The target is the Mut7-C RNAse domain-containing protein from Aquificota.

Target sequence: MTTKFYLEENLEKLARWLRFLGYPAHVIKGKVDLNKIKPDGVFITTSRRWYERLNKLGIRAVLVPRHDFEVQLCTVIKTLNLKPELKLNLCAYCSTPLLFVSREEVKESVPERVYKEATDFTLCPKCGAVFWKGSHFERMEKKLREILKKC

Starting minibinder: QENIAEIIERLAKRYPGDPKAAARIFLIIYRKSGKSASKEEVIKLAKKFFKKHGKRIVEEFIEELKKQ

In silico complex, binder last:
């Protein structure tokens, strides 16, 4: 069973990294509707008041600092004992499961250098974003390892 | 799964100045979805969602669909 995250509006970067780790993550815009939080979901908040309210309602919550993305990510990973492995299985923008596509299918949809050098091309069937394992992915893996060392 | 209209709408938002890329990605998604839509329906939706980007953008999207 894959954990699903609900995040308050100002945690978009954290949500994107959770999607890169393979966990569906939804940023709630505007007023939080508790009926939309699934029973097995986890709400991530910077508000101690919201954290305490959610716990009283039996909704799983994680309290993270208002700033410092690296501490936020570390807190979520450690609190929930998540596997800290980057994946290319969910859309970074919408959490939709990605389709594997061949290099040939996307040849004219990516820069020539990416076509020649990158691997593991995927496509979001919902929004049309194309993803791949290239230098950007390698930098994210390095960044994740650095963050985890300081945990 | 999303319907054809939603797919074209999102592609118009993601590729507003690159209708050829939008068309190629649409065809990949369409072929893998198993869904069926008429040419007339796809053209109508392309006109609806790419219209604000200009007539040339709409024409390029449709032209690319016909190539493949």
């Amino acid at each position: 069973m894959t954990t699903k995250f609900y995040l308050e509006e100002n945690l978009e970067k954290l949500a994107r990294w959770l999607r890169f780790l393979g966990y569906p993550a939804h940023v709630i815009k505007g007023k939080v509707d508790l009926n939309k939080i699934k029973p097995d979901g986890v709400f991530i908040t910077t508000s101690r008041r919201w954290y305490e309210r959610l716990n009283k309602l039996g909704i799983r919550a994680v309290l993270v600092p208002r700033h410092d993305f690296e501490v936020q990510l570390c807190t979520v990973i450690k609190t929930l004992n998540l596997k800290p492995e980057l994946k290319l299985n969910l859309c970074a923008y919408c959490s939709t499961p990605l389709l594997f596509v061949s290099r040939e299918e996307v040849k004219e949809s990516v820069p020539e250098r990416v076509y020649k050098e990158a691997t593991d091309f995927t496509l979001c069937p919902k929004c049309g974003a194309v993803f791949w394992k290239g230098s950007h992915f390698e930098r994210m893996e390095k960044k994740l390892r650095e963050i985890l060392k300081k945990c | 799964q999303e319907n054809i209209a939603e797919i074209i709408e999102r592609l118009a938002k993601r590729y507003p100045g690159d209708p050829k890329a939008a068309a190629r990605i649409f065809l990949i998604i369409y072929r893998k979805s198993g869904k069926s839509a008429s040419k007339e329906e796809v053209i109508k939706l392309a006109k609806k969602f790419f219209k604000k980007h200009g007539k040339r953008i709409v024409e390029e999207f449709i032209e690319e669909l016909k190539k493949q």

All structures and binding effects below were predicted by computer, not measured.

The first mutant changed the binder's lysine 20 to arginine and was predicted to lose affinity. Lys20, in helix 2, had no steady contact with the target, yet with arginine there the binder could not be placed reliably. The contacts offered no explanation.

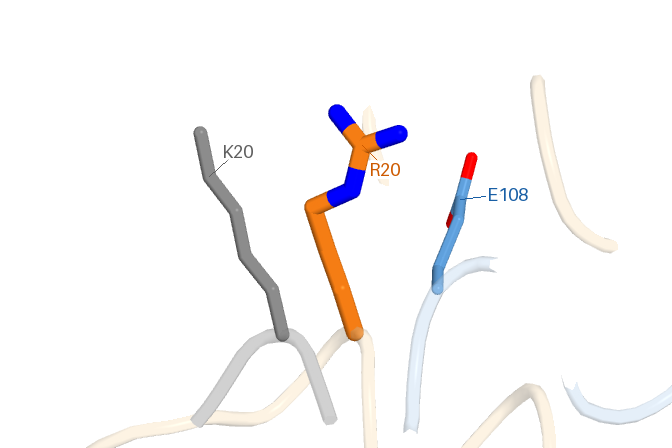
Lysine 20 to arginine near target Glu108, with the old side chain in gray, the new one in orange and the target in blue. The close-ups each come from a single predicted structure, whose polar contacts are dashed; only those that persist from model to model count as bonds in the text.

Changing arginine 24 to lysine, also in helix 2, left predicted binding about as it was. Lysine kept the packing and salt bridge with the target's Glu108 but dropped a hydrogen bond to its backbone. Elsewhere, binder Ala21 met target Ser109, and binder Lys32 lost its salt bridge to target Glu105. Either long, positive side chain seemed to serve, and the starting design remained the baseline.

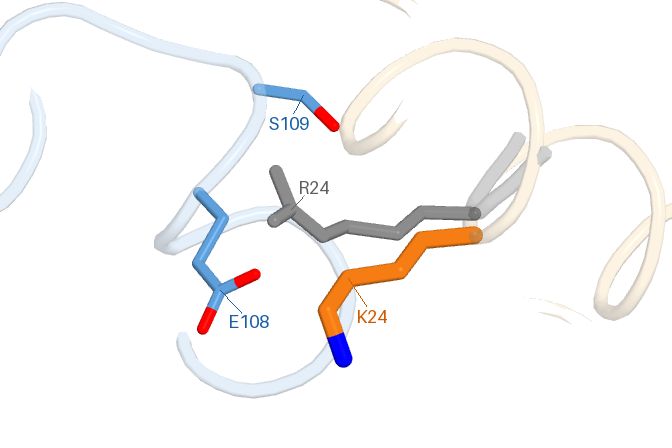
Arginine 24 to lysine, with target Glu108 and Ser109.

The next mutant combined isoleucine 28 to valine, glycine 34 to lysine and glutamate 60 to lysine. The computed verdict was an improved binder, and it became the baseline. Only position 28, in helix 2, touched the target, and the smaller valine packed against Glu105 and Leu123 just as isoleucine had.

Around it, binder Lys20 gained a salt bridge to target Glu108, Tyr15 reached target Ser109, and Glu64 no longer sat close to the like-charged Glu108. Binder Arg24 lost its hydrogen bond, and Ile25 its contact with target Gly128. A more positive binder may have suited the target's glutamates, but no single substitution could be credited.

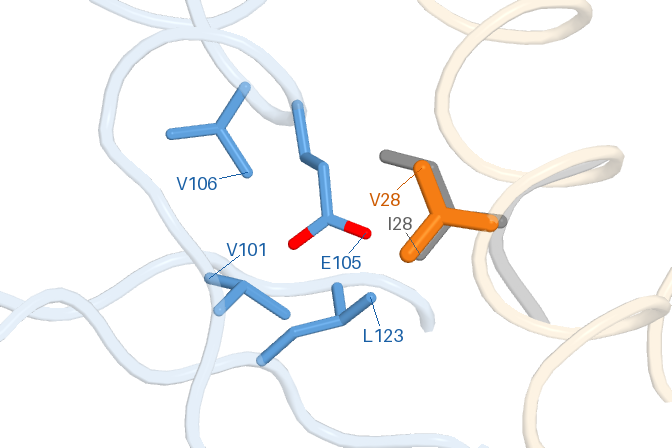
Isoleucine 28 to valine, with target Val101, Glu105, Val106 and Leu123.

Once tyrosine 15 was changed to glutamine, the modelled interaction was badly undermined. From the loop after helix 1, the tyrosine had rested against the target's Ser109 and hydrogen-bonded to the backbone of Gly128. Glutamine only grazed Gly128, and neighboring Arg14 came away from target Tyr93. Glutamine can form hydrogen bonds too, so the ring's reach and rigidity probably mattered.

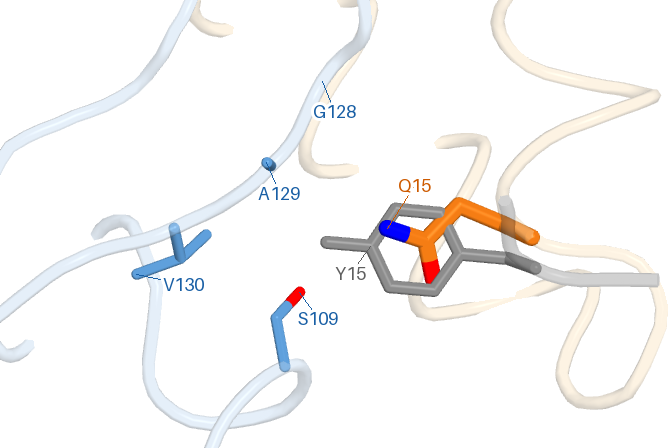
Tyrosine 15 to glutamine, with target Ser109, Gly128, Ala129 and Val130.

With lysine 20 to arginine made on the new baseline, predicted affinity probably fell. Arginine reproduced the lysine's packing and salt bridge with target Glu108. The cost appeared to lie elsewhere: binder Arg14 lost its hydrogen bond to target Cys127 and its packing on Cys127 and Gly128, although Ile25 regained Gly128.

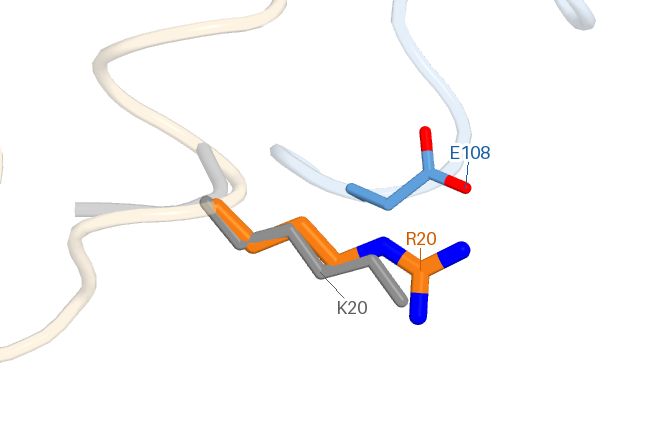
Lysine 20 to arginine, with target Glu108.

If isoleucine 29 became alanine, the binder was expected to bind far worse. This helix 2 residue had lain against the target's Leu123 and Pro125, and the mutant had no dependable bound position. A lone methyl group presumably could not cover that hydrophobic patch.

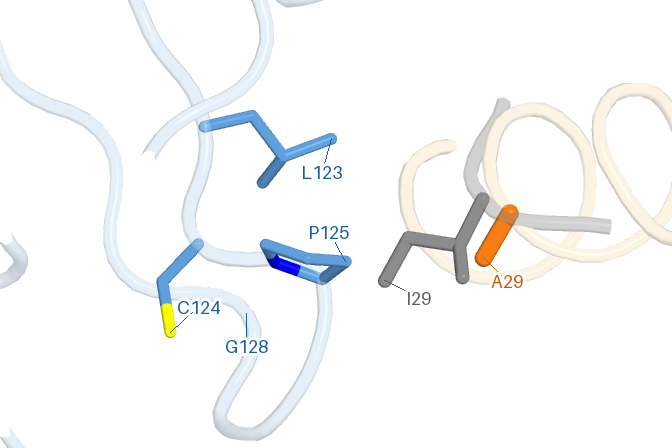
Isoleucine 29 to alanine, overlaid on the baseline pose, with target Leu123, Cys124, Pro125 and Gly128.

A mutant carrying arginine 14 to tyrosine, aspartate 18 to serine and lysine 32 to arginine was predicted to lose much of its affinity. Arg14, in helix 1, had packed against the target's Tyr93, Cys127, Gly128 and Ala129 and hydrogen-bonded to the Cys127 backbone. Lys32 had lain across target Leu99 and Val101 while pairing with Glu105, whereas the loop residue Asp18 only brushed Glu108.

No convincing complex emerged for the mutant. Losing the well-connected Arg14 was a plausible cause, but the three effects could not be separated.

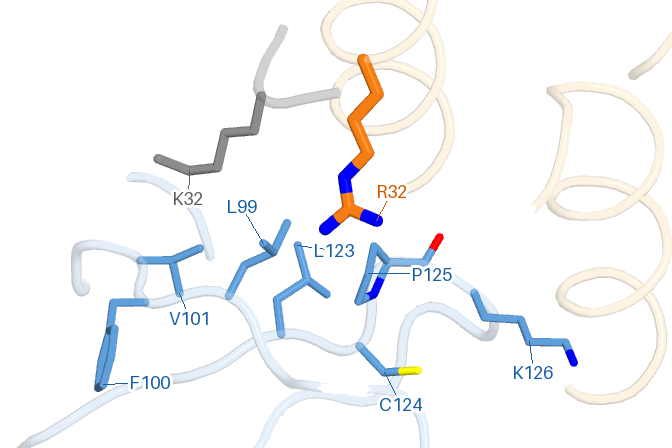
Lysine 32 to arginine, overlaid on the baseline pose, with target Leu99, Phe100, Val101 and Leu123 through Lys126.

Changing serine 33 to glutamate strengthened predicted binding, and this mutant became the baseline. The serine, in helix 2, had made no lasting contact, while glutamate packed against the target's Pro125. No salt bridge appeared, so the gain probably came from the longer side chain's reach.

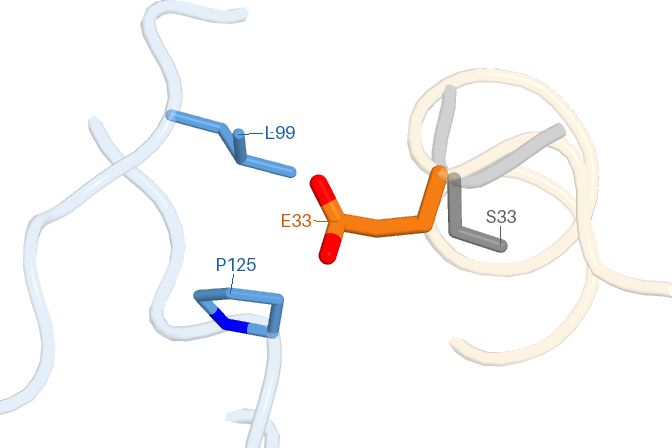
Serine 33 to glutamate, with target Leu99 and Pro125.

Next came isoleucine 7 to tryptophan, tyrosine 15 to asparagine and glutamate 33 to leucine, together judged by the prediction to give a severely impaired binder. Tryptophan, in helix 1, only skimmed the target's Pro125, much as isoleucine had, and leucine traded Pro125 for Leu99. Asparagine kept neither of the tyrosine's contacts with target Ser109 and Gly128. That echoed the glutamine mutant and made position 15 the leading suspect, though it was not isolated here.

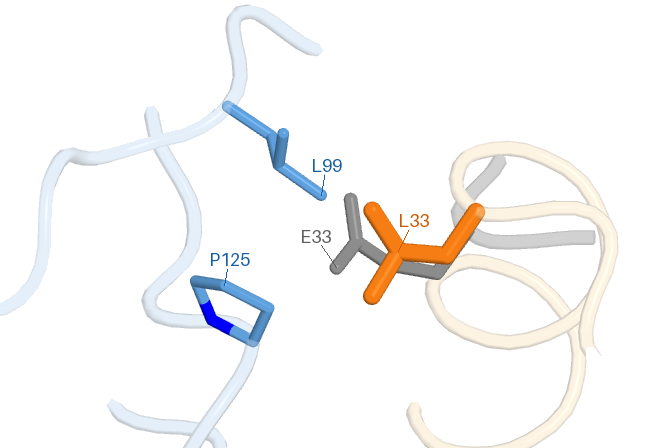
Glutamate 33 to leucine, with target Leu99 and Pro125.

Once arginine 10 to asparagine, lysine 47 to arginine and glutamate 59 to lysine were made, the computed interaction was strengthened, and all three were carried forward. Arg10, in helix 1, had held its positive charge close to the target's Lys126. The neutral asparagine hydrogen-bonded to that lysine's backbone and still packed against Cys127.

Trading repulsion for a hydrogen bond was an appealing explanation. Positions 47 and 59, in helices 3 and 4, made no steady target contact, but their contribution could not be ruled out.

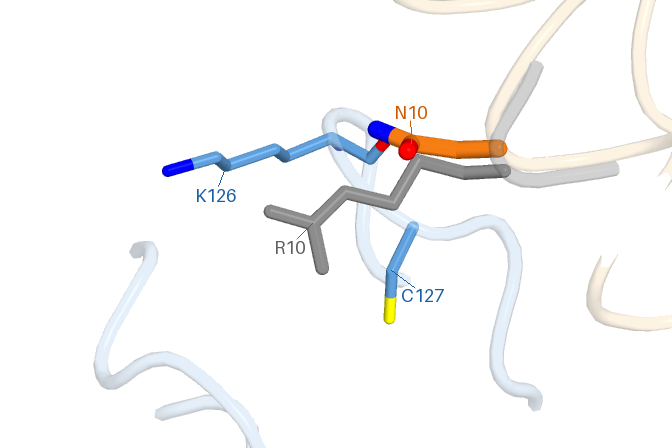
Arginine 10 to asparagine, with target Lys126 and Cys127.

On this baseline, lysine 20 to arginine probably kept predicted affinity level, and the lysine stayed. Both residues packed against target Glu108 and formed a salt bridge with it, and this time Arg14 held its contacts. The effect of arginine here evidently depended on the rest of the binder, but it had helped in none of the three settings.

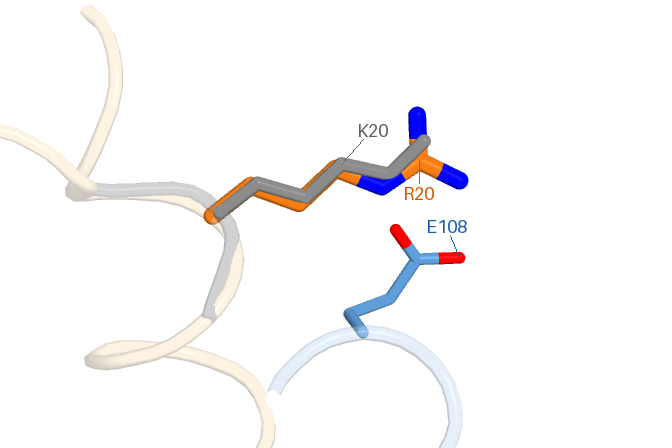
Lysine 20 to arginine beside target Glu108.

If glutamate 33 alone became leucine, the binder was expected to bind about equally well. Glutamate by now touched both Leu99 and Pro125 on the target, while leucine touched only Leu99. The tie suggested that this position needed enough carbon to reach the hydrophobic surface more than it needed a charge. It also made leucine a less likely culprit in the earlier triple mutant. The baseline kept its glutamate.

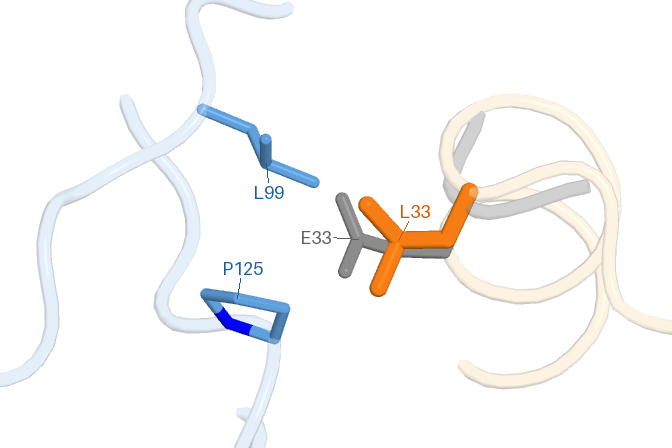
Glutamate 33 to leucine beside target Leu99 and Pro125.

The arginine 24 to isoleucine mutant was predicted to lose affinity heavily. In the baseline, Arg24 only packed against target Glu108, yet without it the binder found no reliable placement. Since lysine had been tolerated earlier, the site seemed to call for length, positive charge or both, and the short, branched isoleucine offered neither.

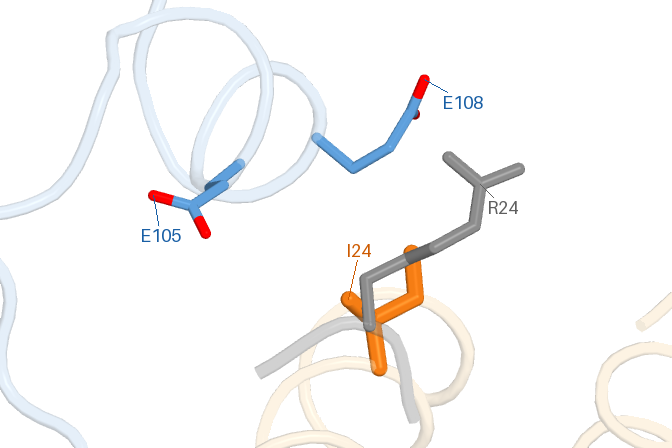
Arginine 24 to isoleucine, overlaid on the baseline pose, with target Glu105 and Glu108.

Changing aspartate 18 to asparagine left modelled binding essentially as it was. The aspartate had scarcely touched target Glu108, whereas asparagine hydrogen-bonded to its backbone. An extra bond at the rim may gain little when water can supply the same thing, and the substitution was not kept.

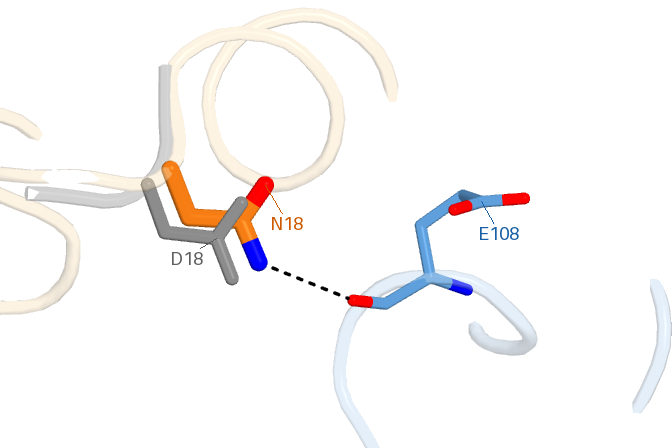
Aspartate 18 to asparagine, with target Glu108.

For leucine 11 to phenylalanine, in helix 1, the computed verdict was a greatly impaired binder. Leucine had made only light contact with the target's Cys127 and Gly128, and phenylalanine packed against both. But binder Arg14 lost its packing on those same residues, and Ala21 left target Ser109, although Arg24 regained its salt bridge. The larger ring probably crowded its neighbors out of better positions.

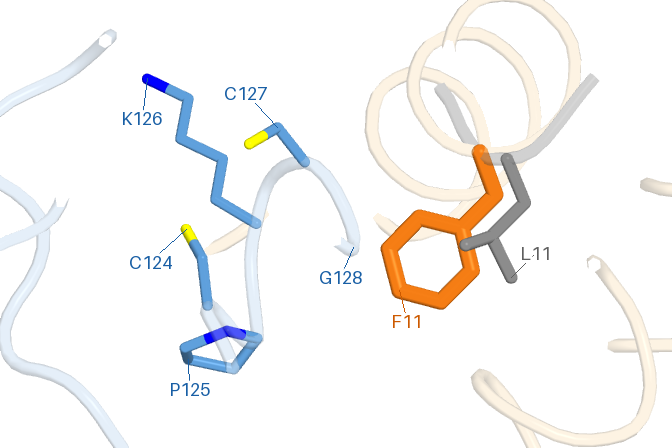
Leucine 11 to phenylalanine, with the target stretch from Cys124 to Gly128.

Once glutamate 2 to arginine, arginine 14 to leucine and tyrosine 15 to phenylalanine were made together, the predicted interaction was sharply weakened. Arg2, near the binder's N-terminus, added a contact with target Pro125 but put a positive residue against Lys126. Leu14 kept target Gly128 and Ala129 while losing Tyr93 and Cys127, hydrogen bond included. Phe15, lacking the hydroxyl, made no bond to Gly128 and hardly reached it or Ser109. The loss of both backbone hydrogen bonds was a likely cause, though no one substitution could be blamed.

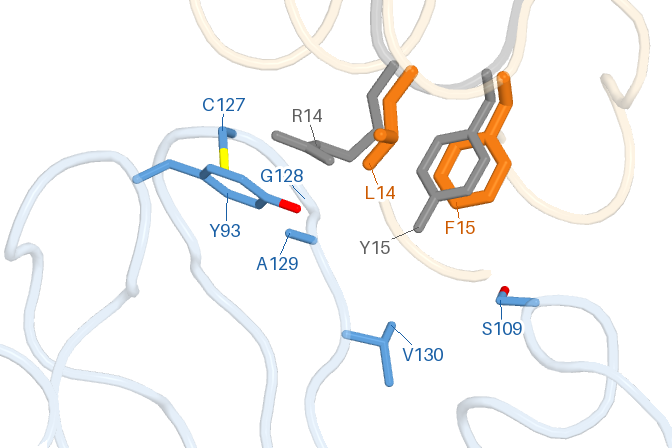
Arginine 14 to leucine and tyrosine 15 to phenylalanine, with target Tyr93, Ser109 and Cys127 through Val130.

The best design overall was the baseline established when Asn10 came in, and it was predicted to bind far better than the start, with a confidently modelled interface. It carried Asn10, Val28, Glu33, Lys34, Arg47, Lys59 and Lys60.

Final sequence: QENIAEIIENLAKRYPGDPKAAARIFLVIYRKEKKSASKEEVIKLARKFFKKHGKRIVKKFIEELKKQ

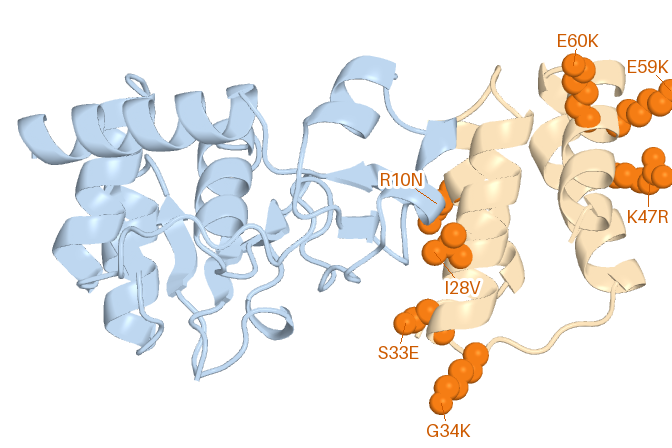
The final complex, with the target in pale blue, the binder in pale orange and the side chains that differ from the start as orange spheres.

Against this target, the predictions favored hydrogen bonds to the backbone from Lys126 to Gly128, supplied by the binder's Asn10, Arg14 and Tyr15. Tyrosine 15 had the most direct support, while the evidence for the other two came from combined substitutions. Along helix 2, they favored hydrophobic cover for target Leu123 and Pro125, with a bulky residue at 29 backed by Ile25 and Val28, and a side chain at 33 long enough to reach Leu99 or Pro125. The target's Glu108 and Glu105 were best met by long, positive residues: lysine at 20, arginine or lysine at 24, and lysine at 32.

The predictions argued against shrinking position 29, placing a short hydrophobic residue at 24, replacing Tyr15 with an amide, and adding a ring at 11. More tentatively, they also disfavored replacing Arg14 or putting positive charge beside the target's Lys126.